# Fitting a minibinder to a TfoX C-terminal domain

The binder covers a patch of helices and loops on the TfoX C-terminal domain-containing protein from Candidatus Peregrinibacteria, where a tryptophan and a cysteine lie among charged side chains. All complexes here are modeled, and all binding outcomes are predictions drawn from them, not measurements.

Target sequence, possibly one domain of the protein: MGQLKTLPNIGKKMEKHLSEIGVSTLNDLKKMGALEAWRRIRAKDPQKDCCICALYALEGAIMGIRWHELPEKVKEALREKANEERTASF

Starting design, a 70-residue minibinder: SEEDVTEADQEFIDKAQDMLINDSAEEIRAAHDEKGIDVSGVDLNEPADDEAALRRIALRVLRAARKARQ

Predicted structure:
Amino acid sequence: MGQLKTLPNIGKKMEKHLSEIGVSTLNDLKKMGALEAWRRIRAKDPQKDCCICALYALEGAIMGIRWHELPEKVKEALREKANEERTASF
Amino acid sequence: SEEDVTEADQEFIDKAQDMLINDSAEEIRAAHDEKGIDVSGVDLNEPADDEAALRRIALRVLRAARKARQ
Repeated sequence: MGQLKTLPNIGKKMEKHLSEIGVSTLNDLKKMGALEAWRRIRAKDPQKDCCICALYALEGAIMGIRWHELPEKVKEALREKANEERTASF
Repeated sequence: SEEDVTEADQEFIDKAQDMLINDSAEEIRAAHDEKGIDVSGVDLNEPADDEAALRRIALRVLRAARKARQ
């Protein structure tokens, strides 16, 4: 199951994390979305350093671009959603 | 000034950040050992809460690579 590793930003470690939450294909990742996938990975192993850049990596993989090339507005929106717990209502 | 980061340096930084996200510290060390780059002084397990923190770790790896070339 190396298919996810053909996506930008996704290597062996991230592929393993995704498989542990039931994501094995790009279609699975698109259906779940980068934010939900990132949150589920963190929930399964809170000691893993699944930093905000891993969230960018997942979004870039969905969009088909290197996360280093994500528009700043996309990164900003992801950061705000990642911090939704402060606002509680979302 | 902090430095002149060339396009090649930026590609190295990008790859280092990708490895920090996608590989274990052991794998990162092994890959660099194979190229003669001593990263023993870099805490590859340091948590990085944001992109700036991840970049700081990647810059330490770049400095190690520069030292190995000279």

Each trial makes mutations in the binder and compares the result with the parent, meaning the best design so far.

## Helices 1 and 3 and the target's lysines and arginine

Q: Trial 1. Tighter or looser predicted binding after L20S and N22D?

A: Much looser. In the parent's helix 1, the L20 backbone hydrogen-bonds to target K13, while N22 bonds to the backbone of target N9, G11 and K13. The variant cannot be placed reliably. Aspartate lacks asparagine's side-chain hydrogen-bond donor and may suit this loop poorly, but the smaller, polar serine could also be responsible.

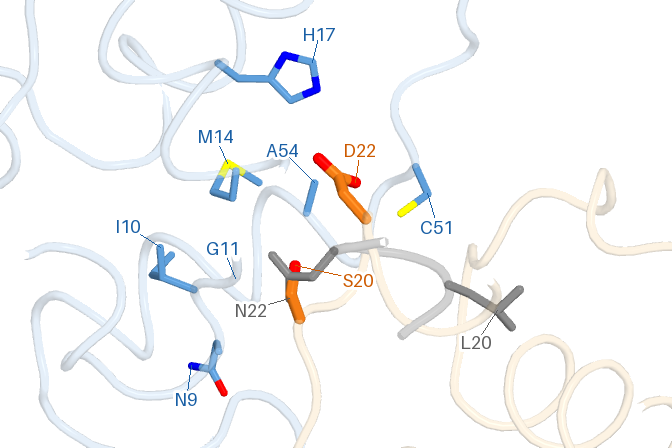
N22D and L20S near target N9, I10, G11 and M14, with old side chains gray, new ones orange and target residues blue. Here and below, any dashes link polar atoms that lie close in one sampled model; the description keeps to bonds found in a majority of the models.

Q: Trial 2. Do E11Y and D23G make this a weaker binder in the model?

A: Yes, weaker. E11, on helix 1, forms a salt bridge with target R66, whereas tyrosine finds no lasting partner. Loop position 23 only grazes target K13 with either residue, and the L20 backbone bond to K13 disappears. The lost charge pair is a plausible cause, though glycine may also loosen the loop.

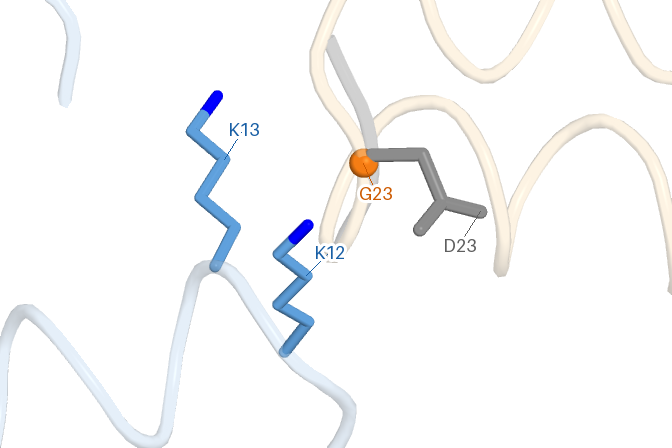
D23G beside target K12 and K13.

Q: Trial 3. Is the D14N, E51D variant predicted to bind worse than the parent?

A: Yes, it is worse. On helix 1, D14 pairs with target R66, lies against target H68 and bonds to it through the backbone. N14 keeps only the packing. On helix 3, E51 rests against target C53 and W67 and forms a salt bridge with target K75. The shorter aspartate meets only target Y56, suggesting that reach matters as well as charge.

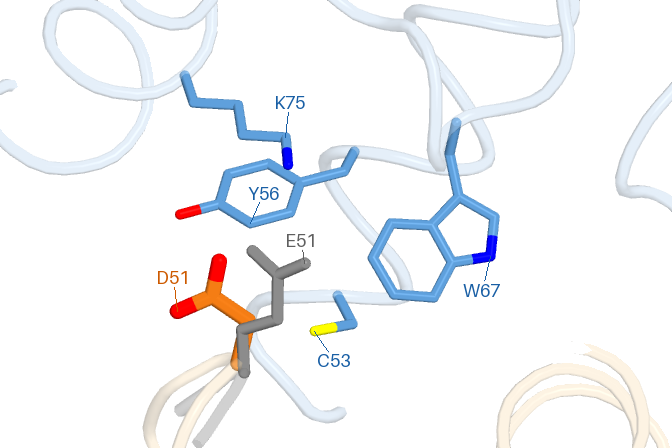
E51D among target C53, Y56, W67 and K75.

Q: Trial 4. Characterise the predicted effect of D14N and E51W on binding.

A: Strongly unfavourable, with no dependable arrangement of the complex. Both mutations remove acids, which in the parent pair with target R66 and K75. Tryptophan may also be too bulky for the space beside target C53 and W67.

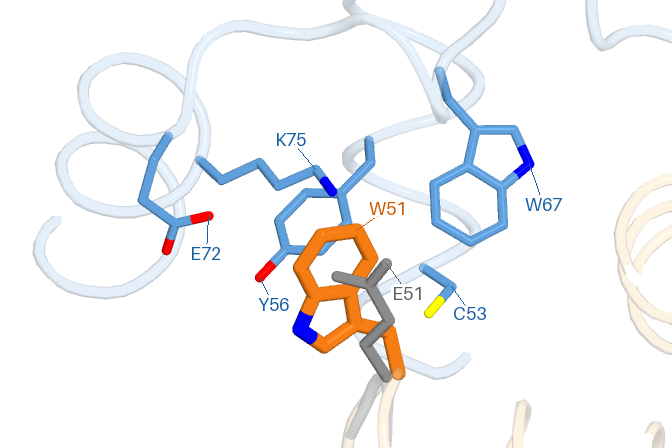
E51W laid onto the parent's pose, near target C53, Y56, W67 and K75.

## Around target W67 and H68

Q: Trial 5. What do D18N and D50P do to the computed strength of the complex?

A: They weaken it greatly, leaving its geometry uncertain. In the parent, D18 on helix 1 hydrogen-bonds to target W67 and H68, while loop residue D50 only brushes target I52 and C53. A neutral amide may accept those bonds less well, and proline may constrain the loop leading into helix 3.

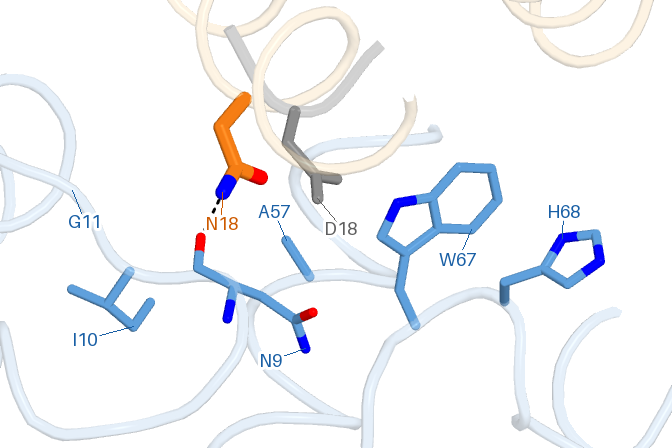
D18N near target N9, W67 and H68.

Q: Trial 6. Tighter or looser predicted binding after D18N and E46W?

A: Far looser. N18 loses the hydrogen bonds to target W67 and H68 and makes only glancing contact with W67. Binder D14 also loses its backbone bond to H68, Q17 its contact with H68, and L20 its bond to target K13. Loop position 46 skims target D49 both before and after. This points toward D18 as an anchor for helix 1, though D18N is not tested alone.

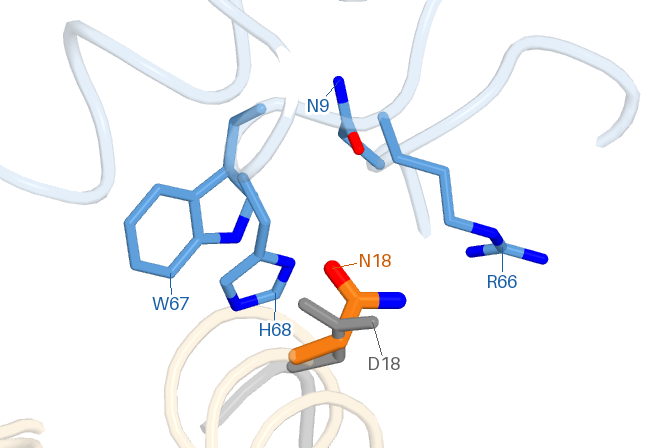
D18N with target N9, R66, W67 and H68.

Q: Trial 7. Do T6S and D14N make this a weaker binder in the model?

A: No, binding is about unchanged. Loop position 6 has no regular target contact with either residue. N14 gives up the salt bridge to target R66 but keeps its other contacts with target H68 and adds a hydrogen bond there. The L20 bond to target K13 is lost. The charge at 14 appears dispensable, which shifts suspicion in trials 3 and 4 toward position 51.

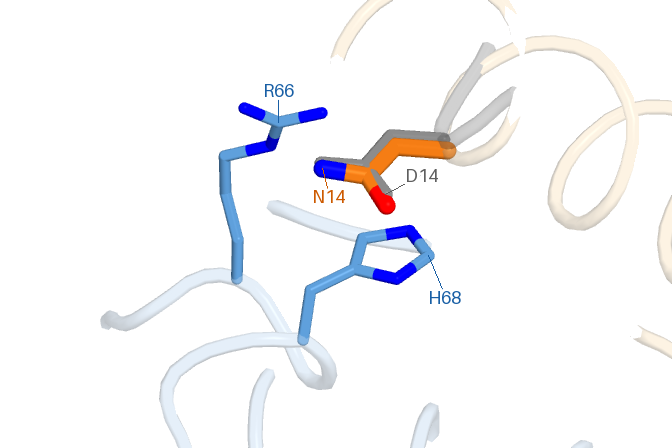
D14N beside target R66 and H68.

Q: Trial 8. Is the L20V, I21V variant predicted to bind worse than the parent?

A: Yes, much worse, and the model cannot settle on a placement. The parent's I21 nestles against target C53 and W67, and L20 bonds to target K13 through its backbone. The shorter valine may underfill the hydrophobic contact at 21, and adjacent valines may also destabilise helix 1.

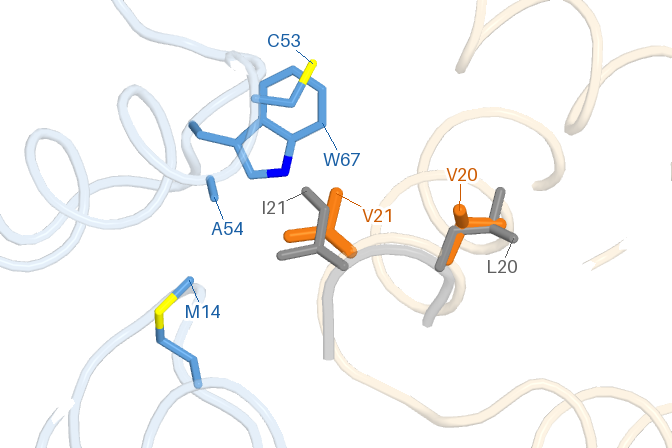
I21V and L20V near target M14, C53, A54 and W67.

Q: Trial 9. Characterise the predicted effect of D18E and I21R on binding.

A: Very unfavourable, with no trustworthy pose. Glutamate keeps the charge of D18 but may overshoot the hydrogen-bonding position at target W67 and H68. Arginine brings a long, charged chain to the nonpolar spot that I21 fills at target C53 and W67. Either could account for the result.

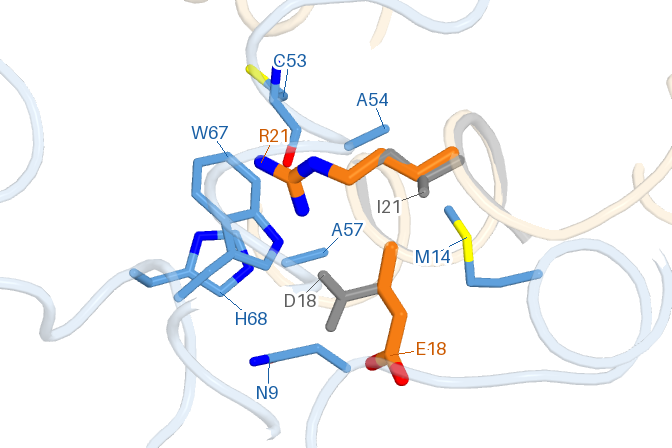
I21R and D18E laid onto the parent's pose, near target C53, A54, W67 and H68.

Q: Trial 10. What do E11D and D18Q do to the computed strength of the complex?

A: They weaken it sharply, and the binder's position becomes unclear. Shortening E11 may put target R66 out of reach, while glutamine changes both the length and the charge of the residue bonded to target W67 and H68. Every replacement of D18 so far fares badly, always alongside another mutation.

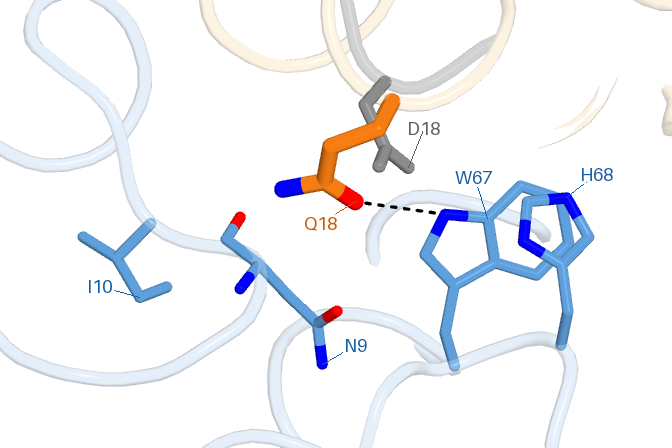
D18Q near target N9, I10, W67 and H68.

Q: Trial 11. Tighter or looser predicted binding after Q17S and E51M?

A: Considerably looser, with no well-defined complex. The parent's Q17, on helix 1, lies across target W67 and H68, a surface that serine is probably too small to cover. Methionine has roughly the reach of E51 but cannot form its salt bridge with target K75.

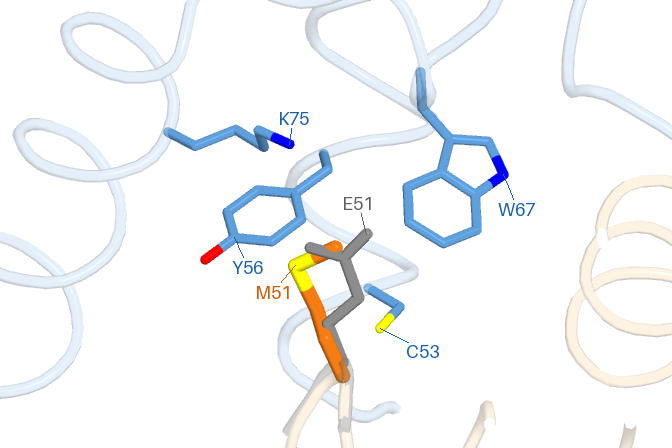
E51M among target C53, Y56, W67 and K75.

Q: Trial 12. Do D9E and D14N make this a weaker binder in the model?

A: No, a stronger one. Position 9, on helix 1, has no consistent target contact before or after. N14 retains the backbone bond and packing with target H68, while the salt bridge to target R66 and the L20 bond to target K13 are lost. These contacts do not explain the gain. Glutamate favors a helix more than aspartate does, which might help. Both mutations carry forward into the new parent.

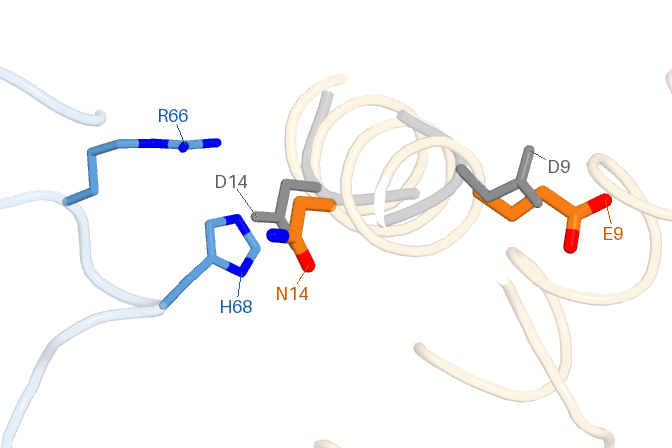
D14N and D9E, with target R66 and H68.

Q: Trial 13. Is the Q17R, L54W variant predicted to bind worse than the parent?

A: Yes, far worse, and no convincing pose emerges. In the parent, Q17 leans on target W67 and H68, and L54 on helix 3 meets target C53 and W67. Both replacements are larger and may crowd W67. Arginine also adds positive charge to an already basic region of the target.

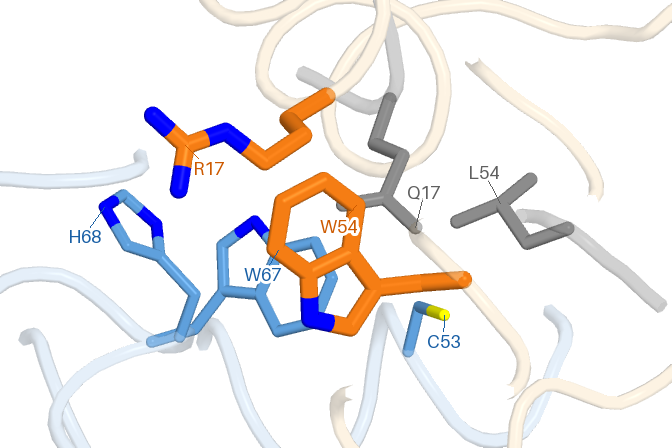
Q17R and L54W around target C53, W67 and H68.

Q: Trial 14. Characterise the predicted effect of Q17Y and D50W on binding.

A: Markedly unfavourable, leaving the binding mode unresolved. A rigid ring replaces the flexible Q17 at target W67 and H68, and another replaces D50, which had only slight contact with target I52 and C53. Poor fit at either site is possible, and the pair cannot be separated.

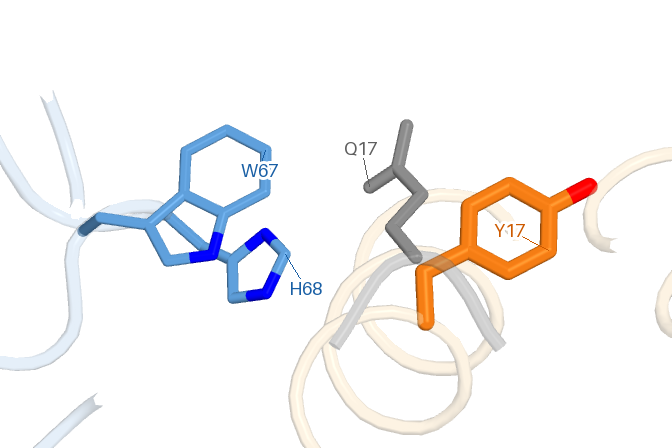
Q17Y laid onto the parent's pose, beside target W67 and H68.

## The binder's loops and nearby positions

Q: Trial 15. What do D23Y and D49H do to the computed strength of the complex?

A: They strengthen it. Loop residue 23 trades a backbone bond to target K13 for tyrosine's contact with target K12. In the other loop, binder D49 sits close to the like charge of target D49. Histidine removes that repulsion, rests against and hydrogen-bonds to target D49, and gains a backbone-to-backbone bond with target I52. Both mutations may contribute, and both carry forward.

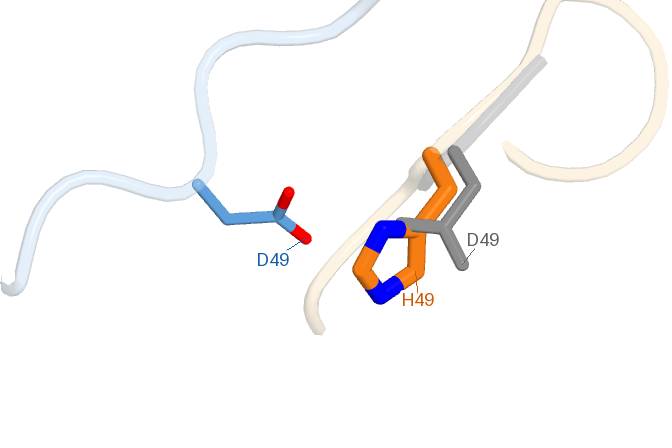
The binder's D49H beside target D49.

Q: Trial 16. Tighter or looser predicted binding after D43N and A53G?

A: Neither, really. Loop position 43 and helix 3 position 53 make no persistent contact with the target in either design. Binder H49 loses its backbone bond to target I52, with little apparent cost. The parent stays.

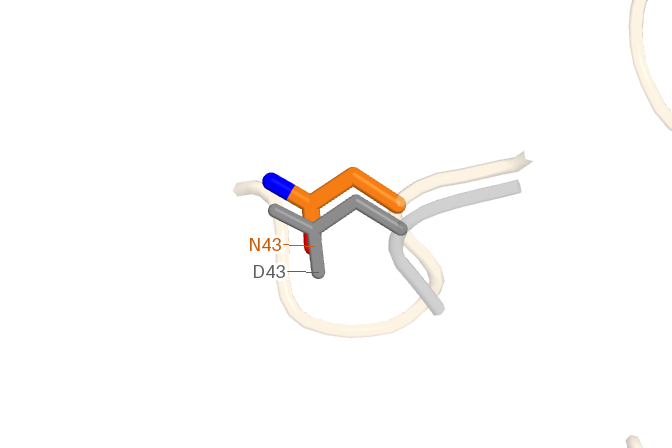
D43N, with no target residue close enough to be drawn.

## What this target wants from a binder

The best design comes from trial 15. It carries D9E, D14N, D23Y and D49H and is predicted to bind better than the start, with a confidently modeled interface.

Final design: SEEDVTEAEQEFINKAQDMLINYSAEEIRAAHDEKGIDVSGVDLNEPAHDEAALRRIALRVLRAARKARQ

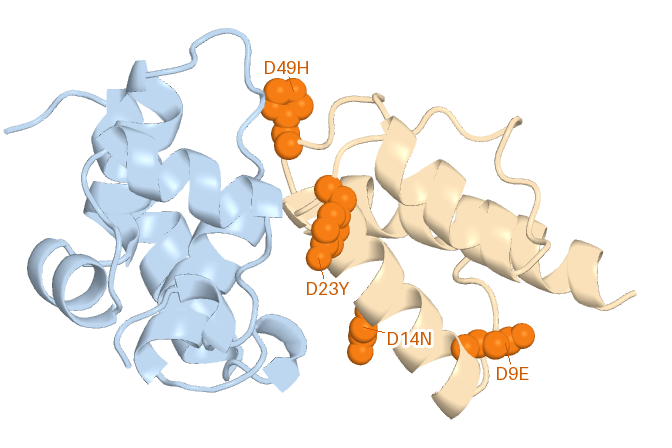
The final complex, with the target pale blue, the binder pale orange and side chains that differ from the start as orange spheres.

Because mutations come in pairs, lessons about single positions remain inferences. The predictions favor medium-sized hydrophobic side chains, binder I21 and L54, against the target's C53 and W67 patch. They favor the short acid D18 bonded to target W67 and H68, with Q17 lying alongside, and the amide of N22 at the backbone of target N9 and G11.

Around this core, they favor glutamates at binder 11, 27 and 51, reaching target R66, K12 and K75 respectively, although E27 is never varied. Position 14 accepts a neutral amide. In the loops, the favored combination is tyrosine at 23 against target K12 and histidine at 49 facing target D49.

The predictions argue against an acid facing target D49, against shortening or neutralising E11 and E51, and against replacing L20 or D18. Above all, they discourage adding bulk, adding positive charge or leaving gaps around target W67.